Interviewer: The target is a DUF4878 domain-containing protein from unclassified Nitrospinota.

Target sequence: MKKNLSILLAVLISAFIGCNWSQADLPKEPPEEVVKRFYFLLSQKGKAPAAEARKLISTKFGTIEEDTFMRWTEQYDPDTKIKIMDSSISNKKDAKGNIIARVTVEYSVPSAFGTPFTSKSQTNLILDEKEKRWKIDFMAETKDEESFRKEG

Starting minibinder: MKKKFTFDFDDPAFDDDFDDPDVRVIKSLAKQLMFFYFFSKVEKEQVFENDGHKFIFRSKDGKIEVEYFEN

Backbone model:
């Protein structure tokens, strides 16, 4: 009569998760690796690596024109050091239905003043449902911080 | 000591070389750092600094403003 109590509890717990999505749907390549690959491609300098890097950018909210992207990547210093400080995946979809990741990156940019310039900032990514891959969301605005709690 | 320069990246005059040599160097560095501001998802400002120099990038009234400080 009560053989399946554990199964019943698991079903009930799943029902209470409501708006959350299952981690079983995540791509194998995590968000921080997409960010690292993006900057690695830019460090190779050239139209072909830049074109590959552009493919890592989400087109969901608009497209960066190819010529504009190429002009921007010309400013990238290939000796820039990139350090991943943190990576988290939201446990809730945003208001537009997207599964979001946030990667905190520390940049160390070479300088004519001798010591490098450093900065720390966040790069947002969206899960691309068609390709099943994380894509950099260049157009996204700042998100609610509580949606980026780490899963234990 | 603090030197403050403010630049408007959308102004065509930003790329002019009429400025004195020291200002041109600062503008060139700001241009190099501007790439990272475009790819950072910051609402207010992004700070780049080393031991004696600091750049602050921000969006204001639809324009990109950069300030430079020197010790």
């Amino acid at each position: 009569m009560k053989k399946n109590l554990s199964i019943l509890l698991a079903v009930l717990i799943s029902a209470f998760i409501g708006c959350n999505w299952s981690q079983a749907d995540l791509p194998k390549e995590p968000p921080e690796e997409v960010v690292k690959r993006f900057y690695f491609l830019l460090s190779q300098k050239g139209k072909a690596p830049a074109a590959e890097a552009r493919k890592l950018i989400s087109t969901k909210f608009g497209t960066i024109e190819e010529d504009t992207f190429m002009r921007w990547t010309e400013q990238y210093d290939p000796d820039t050091k990139i350090k991943i400080m943190d990576s988290s995946i939201s446990n809730k979809k945003d208001a537009k239905g997207n599964i979001i990741a946030r990667v905190t990156v520390e940049y160390s940019v070479p300088s004519a003043f001798g010591t490098p310039f450093t900065s720390k900032s966040q790069t947002n990514l969206i899960l691309d449902e068609k390709e099943k891959r994380w894509k950099i969301d260049f157009m996204a605005e700042t998100k609610d911080e509580e949606s980026f709690r780490k899963e234990g | 000591m603090k030197k403050k320069f403010t630049f408007d990246f959308d102004d065509p005059a930003f790329d002019d070389d009429f400025d004195d040599p020291d200002v041109r160097v600062i503008k060139s560095l700001a241009k190099q750092l501007m790439f990272f501001y475009f790819f950072s998802k910051v609402e207010k400002e992004q700070v780049f600094e080393n031991d004696g120099h600091k750049f602050i990038f921000r969006s204001k009234d639809g324009k990109i403003e950069v300030e430079y400080f020197e010790n």

Designer: All structures and binding changes here are computational predictions, not experimental observations.

Interviewer: The first trial makes Q32->I, F39->L and E49->Q in the binder. What happens?

Designer: Q32 only grazes the target, F39 sits against target F38, F69, W72 and F138, and E49 hydrogen-bonds to target T118. Predicted affinity decreases, and the variant has no reliable placement. Leucine may fill that aromatic pocket poorly, though any of the substitutions could be responsible.

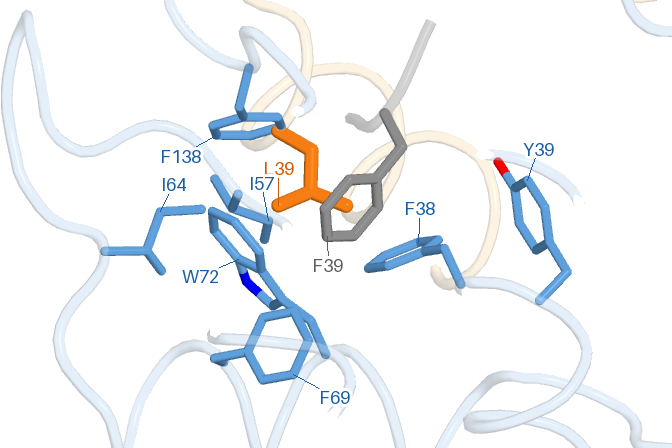
F39->L near target F69, W72 and F138, with the old side chain gray, the new one orange and target residues blue. In every panel, a dashed line is a polar contact in that particular model; a bond that most other predictions lack is treated as absent in the text.

Interviewer: What about F38->Q, K41->R and N50->D?

Designer: Binder F38 touches target W72 and F138, K41 meets target Q122 and N124, and N50 lies along target T115 and F117, hydrogen-bonding to the T115 backbone. Predicted affinity decreases, leaving the new contacts uncertain. Glutamine may be too polar for those rings, and aspartate cannot donate a hydrogen bond as asparagine does.

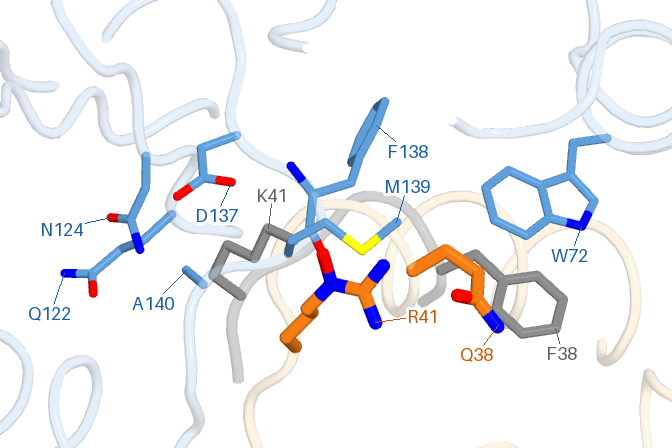
K41->R and F38->Q near target W72, N124 and F138.

Interviewer: Next come V25->T, L29->A and F38->V, all in the helix.

Designer: V25 and L29 rest on target F113, and binder F38 on target W72 and F138. Predicted affinity barely changes. The smaller or more polar replacements keep the same partners, and the binder's early loop reaches target R71 and W72. These positions seem not to require bulk. The starting design remains the running best.

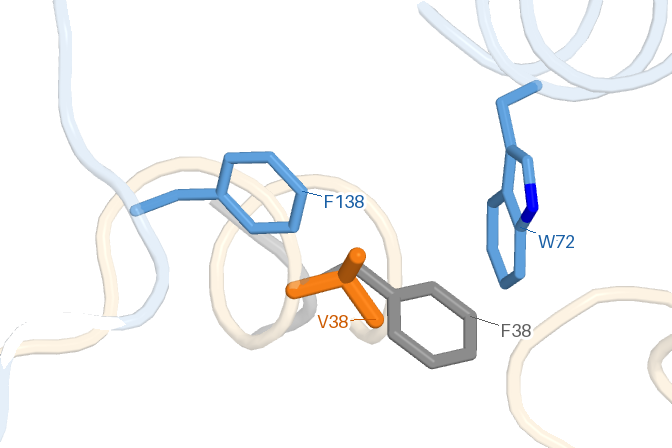
F38->V beside target W72 and F138.

Interviewer: And Q32->H, E49->L and N50->L?

Designer: Q32 is marginal, while E49 and N50, on the binder's second strand, hydrogen-bond to target T118 and T115. There is a large decrease in predicted affinity, with no dependable complex. Leucine has no side-chain hydrogen bond to offer, a plausible cost at position 50.

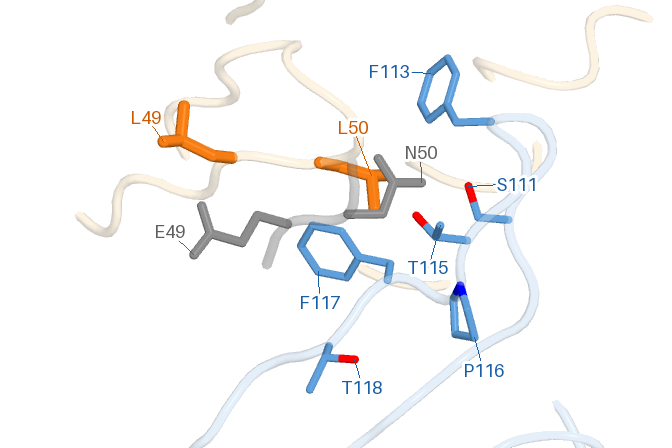
N50->L and E49->L near target T115, F117 and T118.

Interviewer: Suppose N50->L comes with V47->R and F55->Y.

Designer: Besides the N50 contacts, this involves V47, whose backbone bonds to target S119, and F55, which touches target F117. Predicted affinity decreases sharply, and the binding geometry is unresolved. Sharing N50->L with the previous trial makes it a suspect, without isolating it.

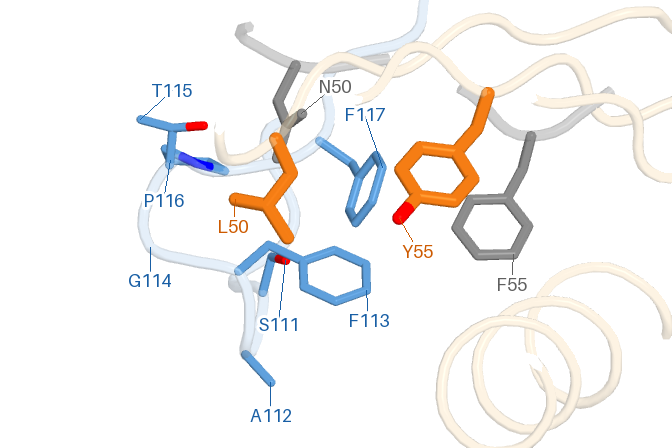
N50->L and F55->Y near target F113, T115 and F117.

Interviewer: How do F36->D, K41->R and F48->H fare?

Designer: F36 projects from the helix into target Y76, T80, Y107 and V109. K41 meets target Q122 and N124, and F48 covers target F117 and S119. Predicted affinity decreases greatly, and no trustworthy arrangement emerges. Burying an aspartate among mostly hydrophobic groups is probably costly.

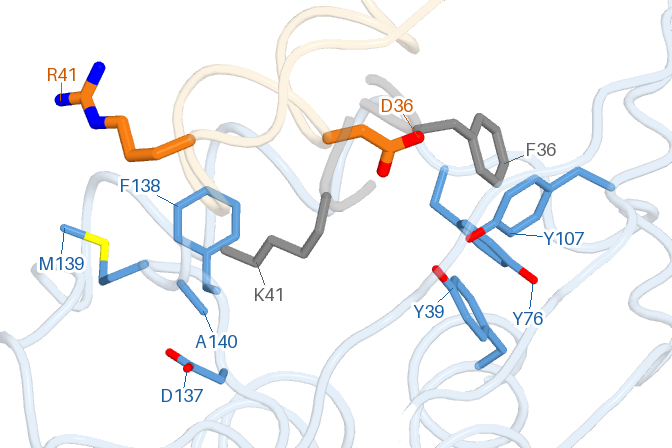
F36->D and K41->R near target Y76, Y107 and F138.

Interviewer: What do D8->N, L29->Q and S40->Q do?

Designer: D8 has no lasting target contact, L29 touches target F113, and S40 hydrogen-bonds to target S121. Predicted affinity increases, making this the running best, and all three substitutions carry forward.

Q29 retains F113, adds target F117 and hydrogen-bonds to the backbone of target P110 and A112. Q40 bonds to target Y107 as well as S121, and binder N50 gains a bond to target S111. N8 stays off the interface. Glutamine's reach and polar tip likely help, though the contributions cannot be separated.

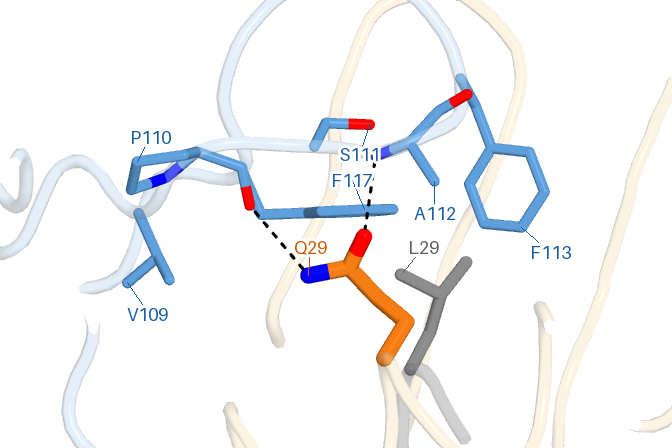
L29->Q beside target P110, A112, F113 and F117.

Interviewer: From that design, what follows F36->T, N50->Q and H53->L?

Designer: F36 fills its pocket, now including target Y39. N50 bonds to target S111 and T115, and H53 touches target F113 and F117. Predicted affinity decreases. T36 merely brushes target V109, Q50 touches F113 without the old hydrogen bonds, and L53 loses contact. Threonine seems too small, and even glutamine's extra methylene may misplace the amide at 50.

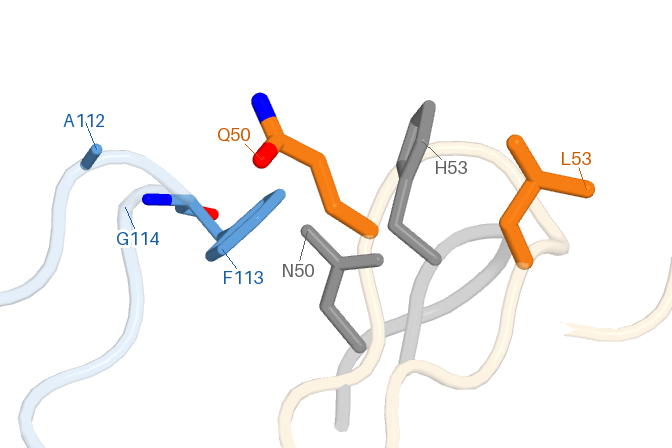
N50->Q and H53->L near target A112, F113 and G114.

Interviewer: Now consider L33->K, F36->W and F48->V.

Designer: L33 lies against target V109 and F117, F36 among target Y39, Y76 and Y107, and F48 over target F117 and S119. A steep decrease in predicted affinity follows, without a credible docked structure. Lysine brings charge to a hydrophobic patch, tryptophan may crowd the pocket, and valine covers less surface. Any could contribute.

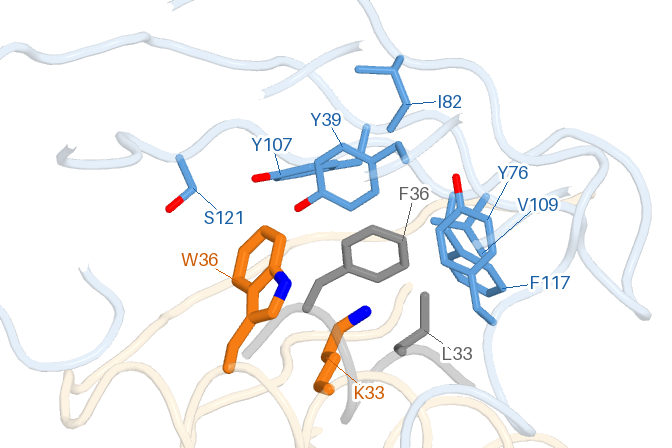
F36->W and L33->K near target Y76, Y107, V109 and F117.

Interviewer: What of F36->M, K41->I and K54->R?

Designer: F36 occupies the tyrosine-lined pocket, while K41 and K54 only skim the target in this design. Predicted affinity decreases. M36 keeps most partners but loses target V109, I41 reaches target N124 and A140, and R54 stays peripheral. A flexible chain may fit those tyrosines less well than a flat ring.

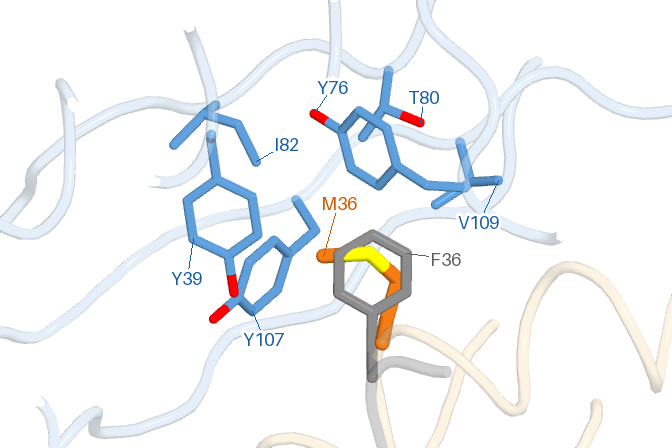
F36->M among target Y39, Y76, T80 and Y107.

Interviewer: Then I26->V, E43->S and H53->R?

Designer: I26 touches target F113, E43 grazes target K143, and H53 meets target F113 and F117. Predicted affinity decreases markedly. V26 and R53 hardly reach F113, S43 has no lasting partner, and binder N50 no longer rests against target T115. A loosened hold on the F113 loop is a likely reason.

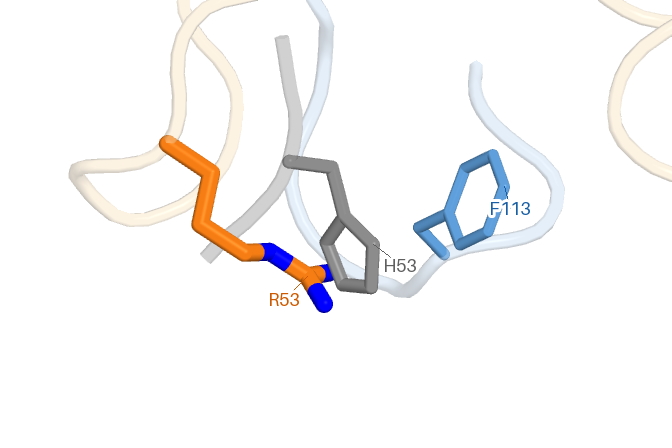
H53->R beside target F113.

Interviewer: How about Q29->W, Q32->R and F35->W?

Designer: Q29 bonds to the backbone of target P110 and A112, Q32 now bonds to target D77, and F35 touches target L42, W72 and Y76. Predicted affinity is essentially unchanged, so the running best stays. W29 spreads across that loop without the hydrogen bonds, R32 loses contact, and W35 adds target Y39 and T73 and a bond to the W72 backbone. Added surface may simply offset lost interactions.

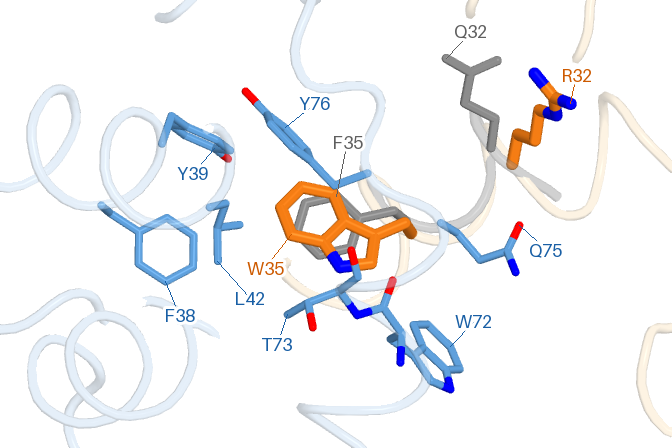
F35->W and Q32->R near target L42, W72, Q75 and Y76.

Interviewer: What comes of Q40->L, E49->I and N50->W?

Designer: Q40 bonds to target Y107 and S121, E49 now only skirts the target, and N50 bonds to target S111 and T115. Predicted affinity decreases substantially, and the binder cannot be placed with confidence. Removing both amides probably sacrifices polar anchors.

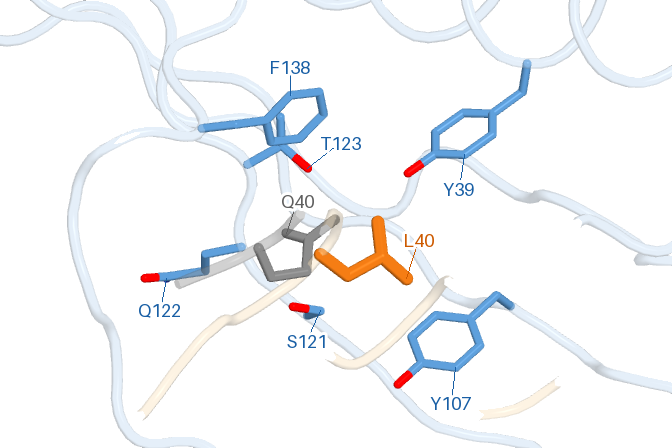
Q40->L near target Y107 and S121.

Interviewer: And E43->Y, F48->A and N50->Y?

Designer: E43 is peripheral, F48 covers target F117 and S119, and N50 holds target S111 and T115. The decrease in predicted affinity is large, with the new contacts undetermined. Alanine would leave the target strand uncovered, and tyrosine is probably too long to reproduce asparagine's bonds.

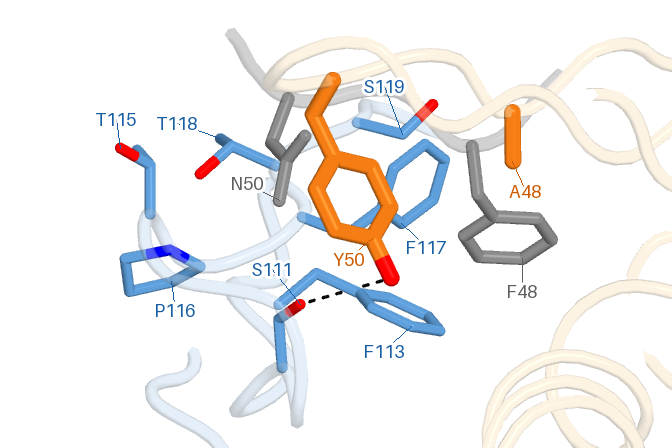
N50->Y and F48->A near target S111, T115, F117 and S119.

Interviewer: Take L33->Y, F36->D and N50->H.

Designer: L33 and F36 share target V109, with F36 also against the tyrosines, and N50 bonds to the target loop. Predicted affinity decreases strongly, and the model settles on no clear complex. Aspartate again puts charge into the pocket, while histidine, though polar, may have the wrong geometry at 50.

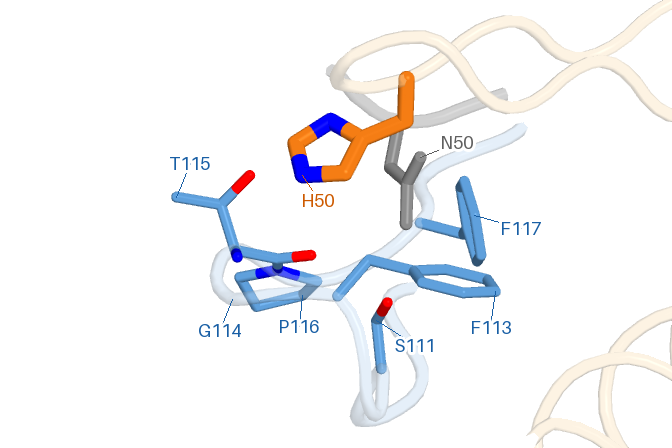
N50->H near target S111, T115 and F117.

Interviewer: What happens with I26->V, V42->P and E43->D?

Designer: I26 touches target F113, while the loop residues V42 and E43 have little or no contact. Predicted affinity holds about level, and nothing is carried forward. V26 keeps F113, and P42 and D43 stay clear of the target. Since I26->V is tolerated here, the earlier loss more likely involves H53->R or E43->S.

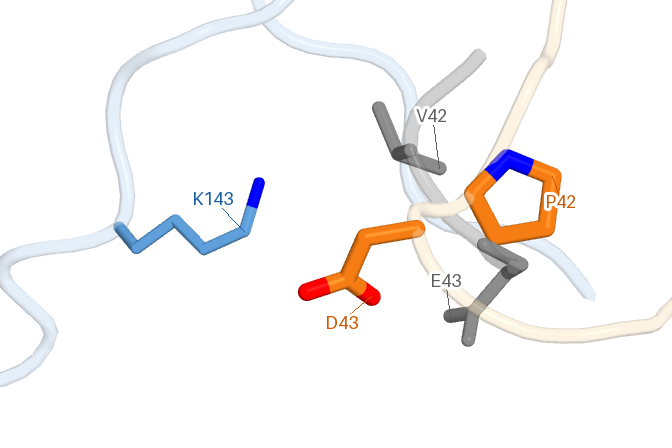
E43->D and V42->P near target K143.

Interviewer: Where do F36->E, F48->Y and E49->K lead?

Designer: F36 sits in its pocket, F48 lies over target F117 and S119, and E49 is marginal. They lead to a decrease in predicted affinity. Y48 and K49 keep their predecessors' contacts. E36 touches target Y76 and V109 and bonds to T80, but loses Y39 and Y107. That bond probably cannot repay the lost ring and buried charge.

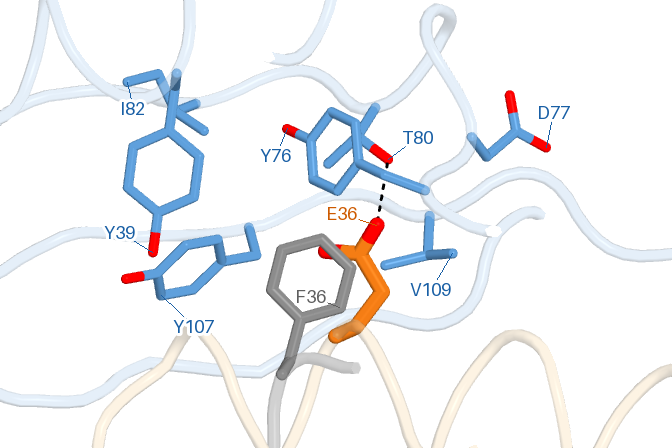
F36->E among target Y76, T80, Y107 and V109.

Interviewer: What about K31->M, F36->L and F48->M?

Designer: K31 touches target Q75, F36 the tyrosine pocket, and F48 target F117 and S119. Predicted affinity decreases. M31 adds target W72, but L36 retains only Y107 and M48 only S119, and binder N50 loses its bond to target S111. Hydrophobicity alone seems insufficient at 36 and 48.

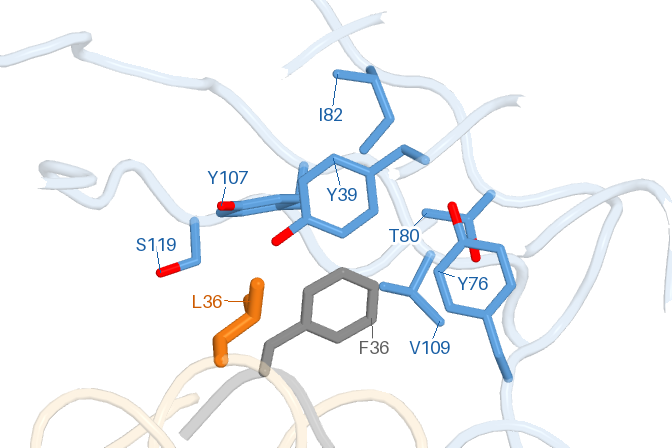
F36->L near target Y76, Y107 and V109.

Interviewer: And F39->M, F48->W and H53->A?

Designer: F39 currently touches target I64, F69 and F138, F48 target F117 and S119, and H53 target F113 and F117. Predicted affinity increases greatly, and these substitutions join the running best.

W48 extends across target V109, F117, T118 and S119. M39 keeps F69 and F138, and A53 keeps F113. Binder residues 9 to 11 engage target R71 and W72, although a few contacts, including binder Q46 with target S119, disappear. The broader ring plausibly helps, and alanine may let the target loop settle closer, but neither effect is isolated.

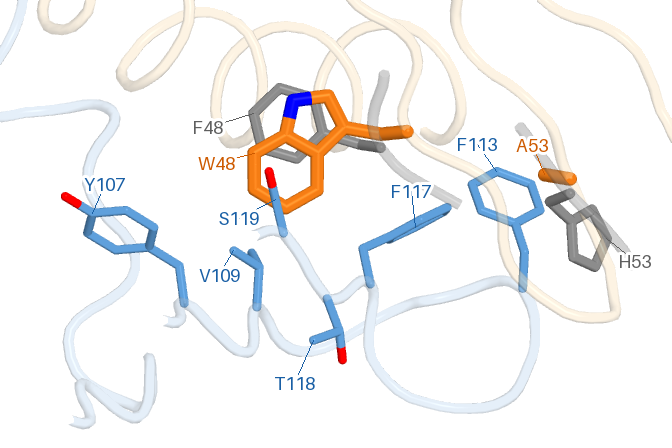
F48->W and H53->A near target V109, F113, F117 and S119.

Interviewer: Which design is best overall?

Designer: This one, with D8->N, L29->Q, S40->Q, F39->M, F48->W and H53->A. Its modelled interface is confident, and its predicted affinity is far above the start's.

Final sequence: MKKKFTFNFDDPAFDDDFDDPDVRVIKSQAKQLMFFYFMQKVEKEQVWENDGAKFIFRSKDGKIEVEYFEN

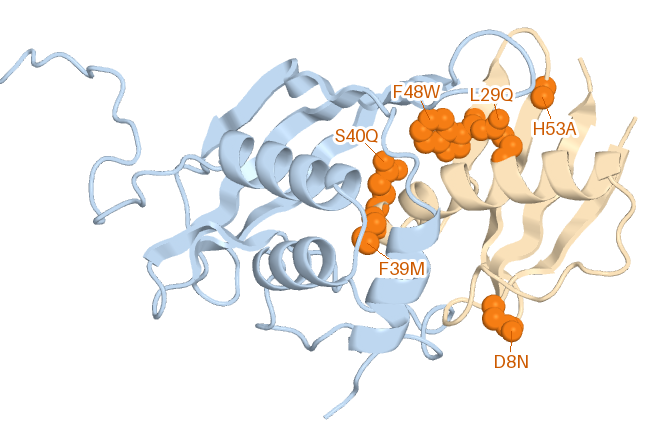
The final complex, with the target pale blue, the binder pale orange and side chains that differ from the start as orange spheres.

Interviewer: What does this target want from a binder?

Designer: With the caution that substitutions always come in groups, the predictions favor a hydrophobic helix face: L33 against target V109 and F117, an aromatic at 35 against target W72 and Y76, methionine or phenylalanine at 39 beside target F69 and F138, and phenylalanine at 36 between target Y76 and Y107. On the strands, they favor a broad ring at 48, with tryptophan in the best design, and a small residue at 53 beside target F113.

Around that core, they favor well-placed amides: Q29 at the backbone of target P110 and A112, Q40 at target S121, and N50 at target S111 and T115. Binder positions 25, 26, 42 and 43 appear more forgiving. The predictions argue against charge at 33 or 36, shrinking 48, long side chains at 53, and replacing F36 or N50, since every variant that does so has lower predicted affinity.